# Shaping a nanobody against RNA pyrophosphohydrolase

The patch of RNA pyrophosphohydrolase that this nanobody covers runs across helices, strands and their neighbouring loops. The helices offer leucine and phenylalanine side chains with acidic residues among them, while the strands and loops mix hydrophobic surface with charged groups and accessible backbone.

Target sequence: MIDSEGYRANVGIVITNDKQQVLLAKRLKQDSWQLPQGGIDFGESELDALFRELNEEIGLSFEHISILAKTPKWLRYDFPDYHIKHKQKPVCIGQKQVWFLLRLISNENNIKLNMHTQVEFDDWAWVDYWRPIEDVIDFKKPIYEDMLKALAPVLFNNQHKIPNQYLRPLKCSAIILDK

Starting nanobody: EVQLVESGGGLVQPGGSLRLSCAASGFLEFDSNFIHWVRRAPGKGEELVARIFPYNGETYYADSVKGRFTISADISKNTAYLQMNSLRVEDTAVYYCARAGPGGGNSSPLGFLQHWGQGTLVTVSS

Co-folded model of the target and the binder:
Amino acid sequence: MIDSEGYRANVGIVITNDKQQVLLAKRLKQDSWQLPQGGIDFGESELDALFRELNEEIGLSFEHISILAKTPKWLRYDFPDYHIKHKQKPVCIGQKQVWFLLRLISNENNIKLNMHTQVEFDDWAWVDYWRPIEDVIDFKKPIYEDMLKALAPVLFNNQHKIPNQYLRPLKCSAIILDK
Amino acid sequence: EVQLVESGGGLVQPGGSLRLSCAASGFLEFDSNFIHWVRRAPGKGEELVARIFPYNGETYYADSVKGRFTISADISKNTAYLQMNSLRVEDTAVYYCARAGPGGGNSSPLGFLQHWGQGTLVTVSS
């Protein structure tokens, strides 16, 4: 659903293992890697959307994971103009996201990318916690930086510093919906 | 700080009943994580007894307690309960409630459970 400001509600998923790596997935038939994410459908709660997307995209269910944290407020980003469908009503100008930090508590063999008819991803890997910032499409980099910075204290103490190439001021780049 | 506090343990005769409580505090998302009851009997390792996912009410029970124990949760009180009926001598154990955390390994059974209460002793004896 697109809100009165033109943003579609969306959940993002950061799945960690016991080595504090995160699951990064490759989009079907593309050299494009991202964290799992999906839209919140009409009548869904954030948790309903989380479990539906987790199952549809990654084949996991609530029994395979534990939720460690959630970003406290909507984090939003604007689409570049060429991505906007100006003739659509209502016009969608971007997305607003809540990000969930999950711990995988089952065997990784439970990850199944092709269990459903609408396959989103065709490969996956455990990567360094910060790596997704480098691999994601440019207009998503600021929101990835912001949400990974917000979630990192749950996993790390001060000895696991953010690499210099990912550091930036909290107020820089991402549009944050503060209500 | 996440805290889990068990209560309700004690001495009971075989065939008796007890109700354990697990009061949780410091959780941001009480209803969207499993709450586990784990017991440690003399001379035995840790056994998962029951767990509940309060958001949707889904439960799991060990075969050894199915039909005798019931797990429940009251989200408004951030509390999980274990109703133990038809108690047997082999149910004698320290009972803990526990929750997953960011650390620990997946290589050991229940290693992902990082937040534990102090435990409450249940003794079933004539």

All structures and binding effects here are computed, not measured. Each variant is compared with the parent, the best design so far. Residues are numbered sequentially along each chain, not by an antibody scheme.

## 1. Gly105Thr

Gly105, in the nanobody's third binding loop (CDR3), only grazes the target's Asp18 and Arg103. With threonine here, computed binding goes up sharply, and the variant becomes the parent.

Thr105 touches the same pair just as lightly. Nearby, the binder's Pro102 gains contact with target Leu68, and its Gly104 loses a backbone hydrogen bond to target Arg103. These contacts hardly explain the gain, though threonine may restrain a flexible loop.

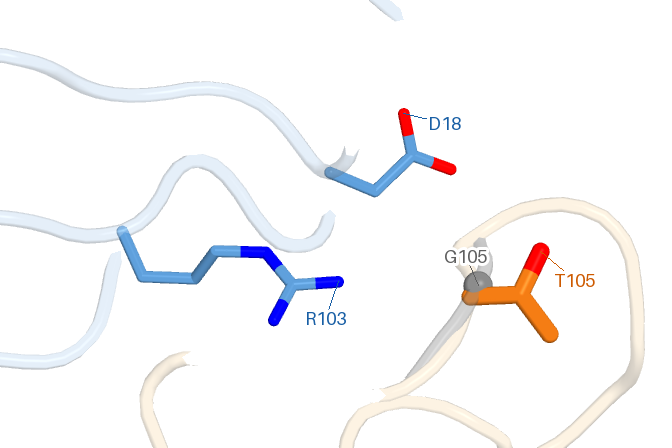
Gly105Thr beside target Asp18 and Arg103, with the old side chain gray, the new one orange and target residues blue. These views use one predicted model apiece and draw its polar contacts as dashes; a bond that most other predictions lack is treated as absent in the text.

## 2. Asn33Asp

Asn33 in CDR1 rests against target Ser66 and Ile67, hydrogen bonding to the serine and to the isoleucine's backbone. Aspartate brings a large predicted loss.

The variant cannot be placed reliably on the target. Aspartate has nearly asparagine's shape, so the likely trouble is its charge or its side chain's inability to donate a hydrogen bond.

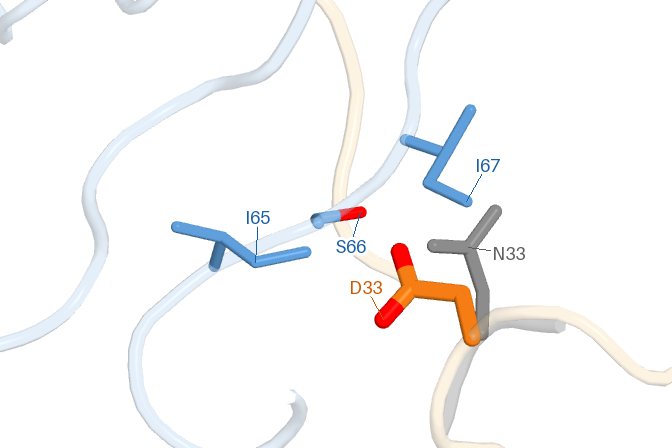
Asn33Asp laid onto the parent's pose, with target Ile65, Ser66 and Ile67.

## 3. Gly103Trp and Phe112Glu

In CDR3, the backbone of Gly103 hydrogen bonds to target Arg103, and Phe112 lies against target Ile105. Together, the changes are expected to reduce affinity greatly.

No dependable binding geometry emerges. Tryptophan may crowd the loop, and glutamate is a poor partner for isoleucine, but their effects cannot be separated here.

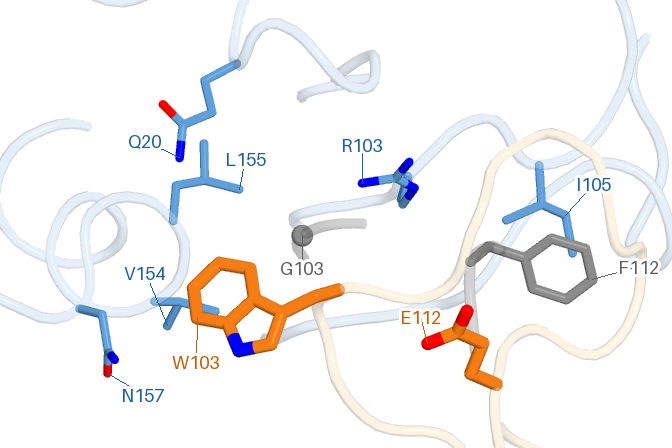
Gly103Trp and Phe112Glu with target Gln20, Arg103, Ile105, Val154, Leu155 and Asn157.

## 4. Asn106Arg

Asn106 in CDR3 touches target Asp18 and bonds to it through the binder's backbone. It also hydrogen bonds to the target's Arg103 and Leu104 backbone. Arginine sends computed binding far down.

The resulting pose is uncertain. A long, positive side chain probably cannot reproduce the short amide's bonds, especially beside another arginine.

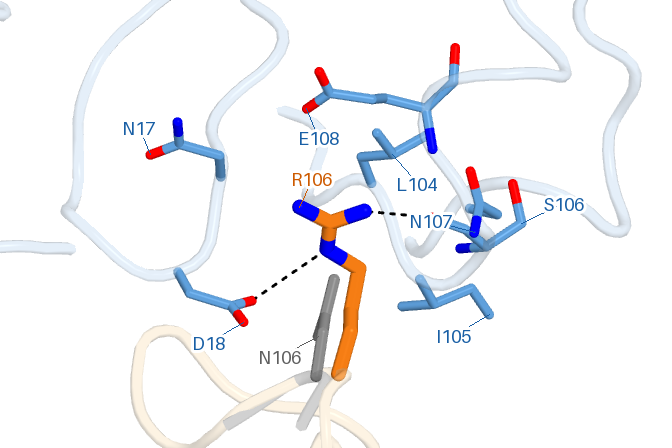
Asn106Arg among target Asn17, Asp18 and Leu104 through Glu108.

## 5. Gly103Glu

This change replaces only the binder's Gly103, whose backbone bonds to target Arg103. The result is a large predicted loss.

Glu103 loses that bond and forms no salt bridge, merely brushing target Asn157. The binder's Gly104 picks up a bond to the arginine and its Phe27 meets target Asp178, while its Ser32 leaves target Leu47. The loop may need glycine's small size or flexibility here, which would also fit the tryptophan variant.

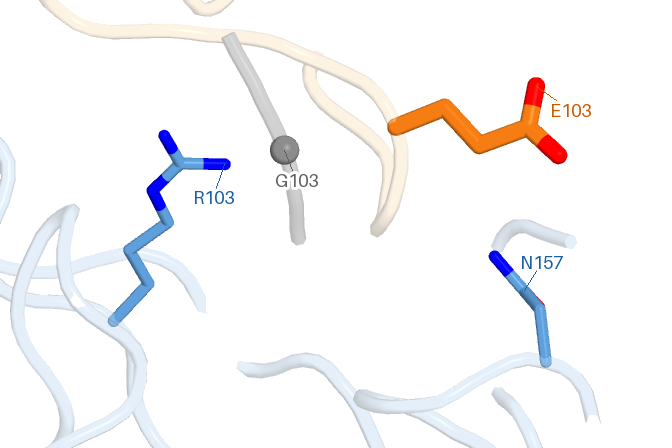
Gly103Glu with target Arg103 and Asn157.

## 6. Leu28Phe

Leu28 in CDR1 has no consistent contact with the target. Phenylalanine is expected to enhance affinity, and it is carried forward.

Phe28 lies across target Ile67, Leu68, Ala69 and Lys70. The larger, flat ring seems to reach a strand surface that leucine misses, outweighing a lost hydrogen bond between binder Tyr55 and target Ser45.

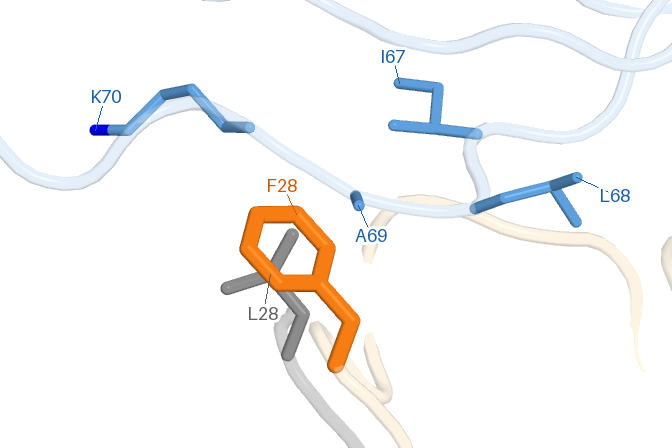
Leu28Phe alongside target Ile67, Leu68, Ala69 and Lys70.

## 7. Asn106Leu

The binder's Asn106, bonded to target Asp18, Arg103 and Leu104, becomes a nonpolar residue of similar size. Computed binding goes down steeply.

Leu106 keeps the backbone bond to target Asp18 and leans on target Ile105, but the other two bonds vanish. Binder Gly101 also loses its bond to target Arg103, although binder Tyr55 regains target Ser45. Hydrophobic contact apparently cannot replace the amide's network.

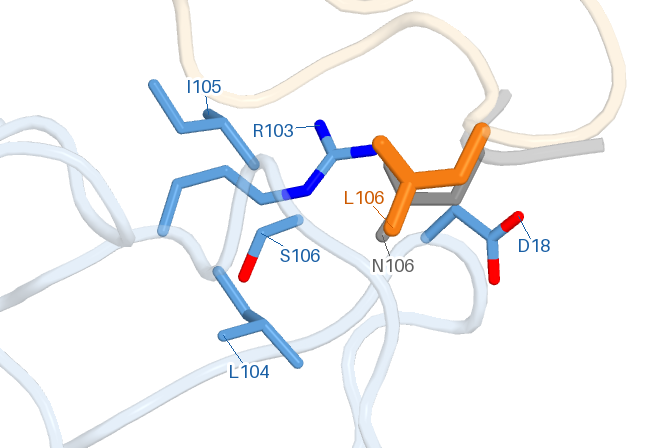
Asn106Leu with target Asp18 and Arg103 through Ser106.

## 8. Phe112Gly

Glycine removes the ring that binder Phe112 sets against target Ile105. A large predicted loss follows.

Gly112 only skims target Arg103, and a hydrogen bond that the parent's Thr105 makes to target Asp18 disappears. The ring probably both covers the isoleucine and supports CDR3.

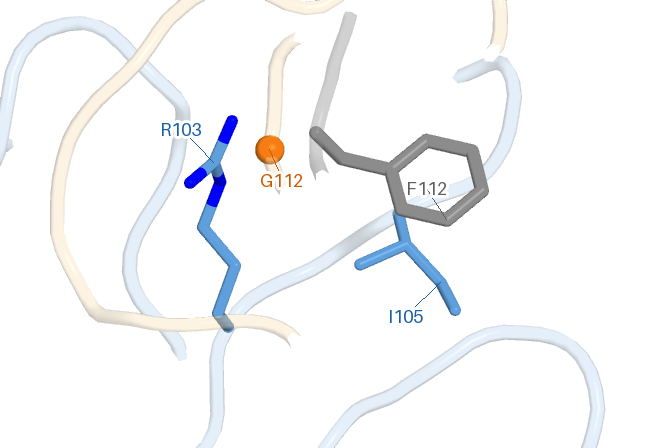
Phe112Gly near target Arg103 and Ile105.

## 9. Arg51Tyr and Phe112Arg

Arg51 in CDR2 makes only glancing contact with target Glu63, while binder Phe112 covers target Ile105. Changing both is expected to reduce affinity severely.

The modelled complex has no trustworthy arrangement. Losing the phenylalanine is a plausible cause, given the glycine variant, but the new tyrosine may contribute.

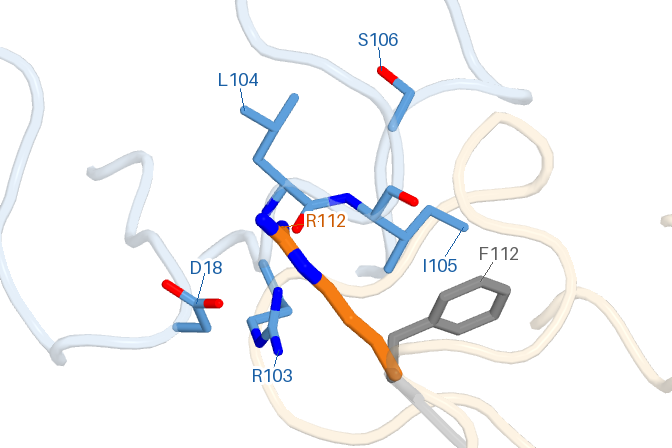
Phe112Arg laid onto the parent's pose, with target Asp18 and Arg103 through Ser106.

## 10. Ser32Ala and Glu58Lys

Ser32 in CDR1 contacts target Leu47, and Glu58 in CDR2 contacts target Phe62. Computed binding goes up, and both changes join the parent.

Each new residue keeps the same partner, and binder Tyr55 adds contact with target Phe51. Alanine may suit the leucine better than polar serine does, and lysine may complement acidic neighbours such as target Glu63. Neither change can be credited alone.

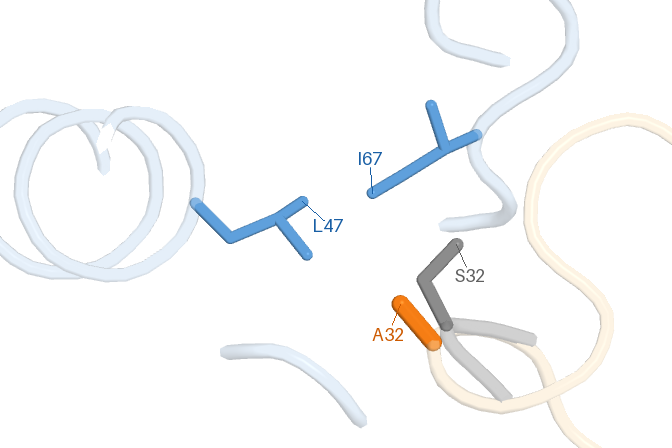
Ser32Ala with target Leu47 and Ile67.

## 11. Gly104Leu and Phe112Ile

The binder's Gly104 lightly touches target Asp18 and Arg103, and its Phe112 sits on target Ile105. This pair of changes gives a large predicted loss.

Ile112 still reaches target Ile105, and the new leucine's backbone bonds to target Arg103. However, binder Gly101 and Gly103 lose their bonds to that arginine, and binder Pro102 loses one to target Gln20. Either change, or both, may distort the loop.

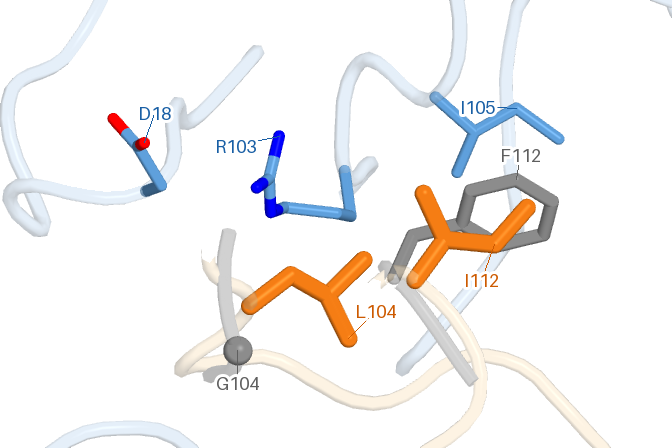
Gly104Leu and Phe112Ile with target Asp18, Arg103 and Ile105.

## 12. Gly101Asn

Gly101 is another CDR3 residue whose backbone bonds to target Arg103. With asparagine in its place, computed binding drops sharply.

That bond survives, but the binder's Pro102 loses its bond to target Gln20 and gains contact with target Val154. The added side chain may shift the loop, though these modest differences do not fully explain the loss.

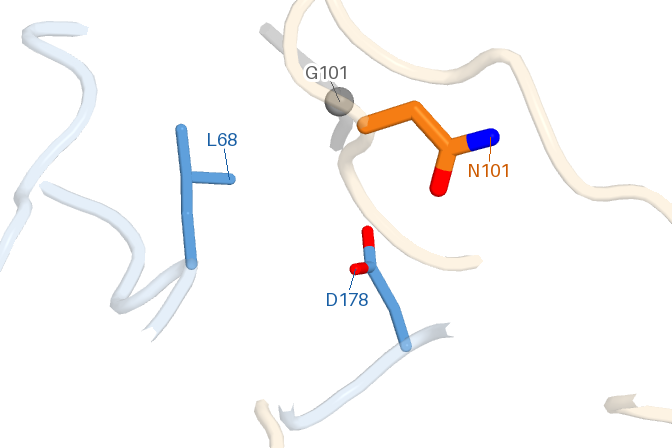
Gly101Asn with target Leu68 and Asp178.

## 13. Tyr55Arg

Tyr55 in CDR2 rests on target Leu47 and Phe51 and hydrogen bonds to target Asp48. Arginine leaves computed binding about the same, so the parent keeps tyrosine.

Arg55 retains target Leu47 and forms a salt bridge with target Asp48, but gives up the phenylalanine. Binder Pro102 also leaves target Leu68, and binder Asn106 loses a bond to the backbone of target Ser106. The charge pairing plausibly offsets these losses.

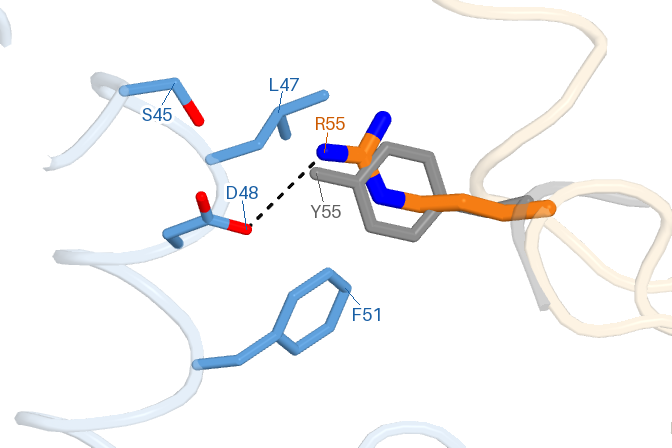
Tyr55Arg with target Ser45, Leu47, Asp48 and Phe51.

## 14. Asn33Glu and Pro102Ala

Binder Asn33 bonds to target Ser66 and Ile67. Binder Pro102 nestles against target Leu68 and Leu155, its backbone bonding to target Gln20 and Arg103. Replacing both is expected to reduce affinity.

Glu33 keeps only the serine bond and Ala102 only the arginine bond, while binder Asn106 loses its bond to target Ser106. Both sites shed contacts, so either could be responsible.

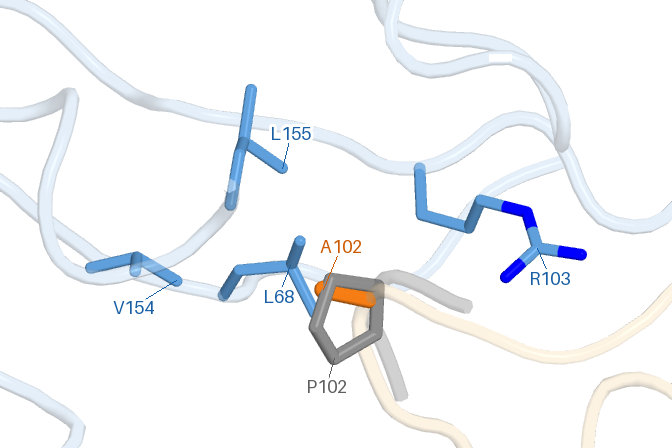
Pro102Ala with target Leu68, Arg103, Val154 and Leu155.

## 15. Asn106Glu

In this parent, Asn106 bonds to target Asp18 and Arg103 and to the backbone of target Leu104 and Ser106. Glutamate produces a predicted loss.

Glu106 keeps only its contact and backbone bond with target Asp18, placing two negative charges close together. Binder Pro102 also loses its bond to target Gln20. As with arginine and leucine, the missing amide bonds are a likely cause, here joined by repulsion.

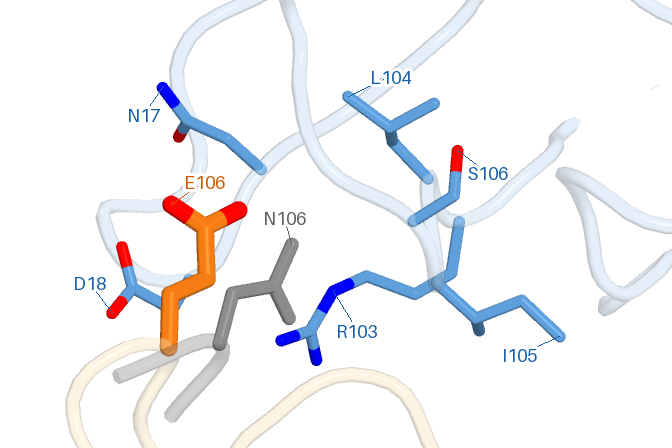
Asn106Glu with target Asn17, Asp18 and Arg103 through Ser106.

## What this target wants from a binder

The best design is variant 10, which carries Leu28Phe, Ser32Ala, Glu58Lys and Gly105Thr and shows a large predicted gain over the start.

Final nanobody: EVQLVESGGGLVQPGGSLRLSCAASGFFEFDANFIHWVRRAPGKGEELVARIFPYNGKTYYADSVKGRFTISADISKNTAYLQMNSLRVEDTAVYYCARAGPGGTNSSPLGFLQHWGQGTLVTVSS

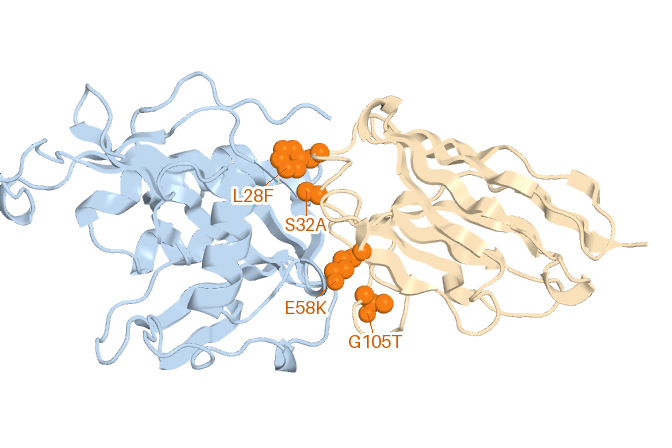
The final complex, with the target pale blue, the binder pale orange and side chains that differ from the start as orange spheres.

The predictions favor a CDR3 that presents its backbone to target Arg103 through Gly101, Pro102 and Gly103. In the same loop, they favor Thr105, which bonds to target Asp18 in the final complex, the short amide of Asn106, and the ring of Phe112 over target Ile105.

In CDR1, they favor aromatic Phe28 along the target's strand and neutral Asn33 bonding to it. The target's helices are met by the binder's Phe34 and Phe53, both untested, and by position 55, where tyrosine and arginine fare alike. The binder's Ala32 and Lys58 are favored as a pair.

The predictions argue against adding side chains at binder positions 101 and 103, placing an acid at 33, swapping the amide at 106 for a charged or hydrophobic group, and removing the ring at 112.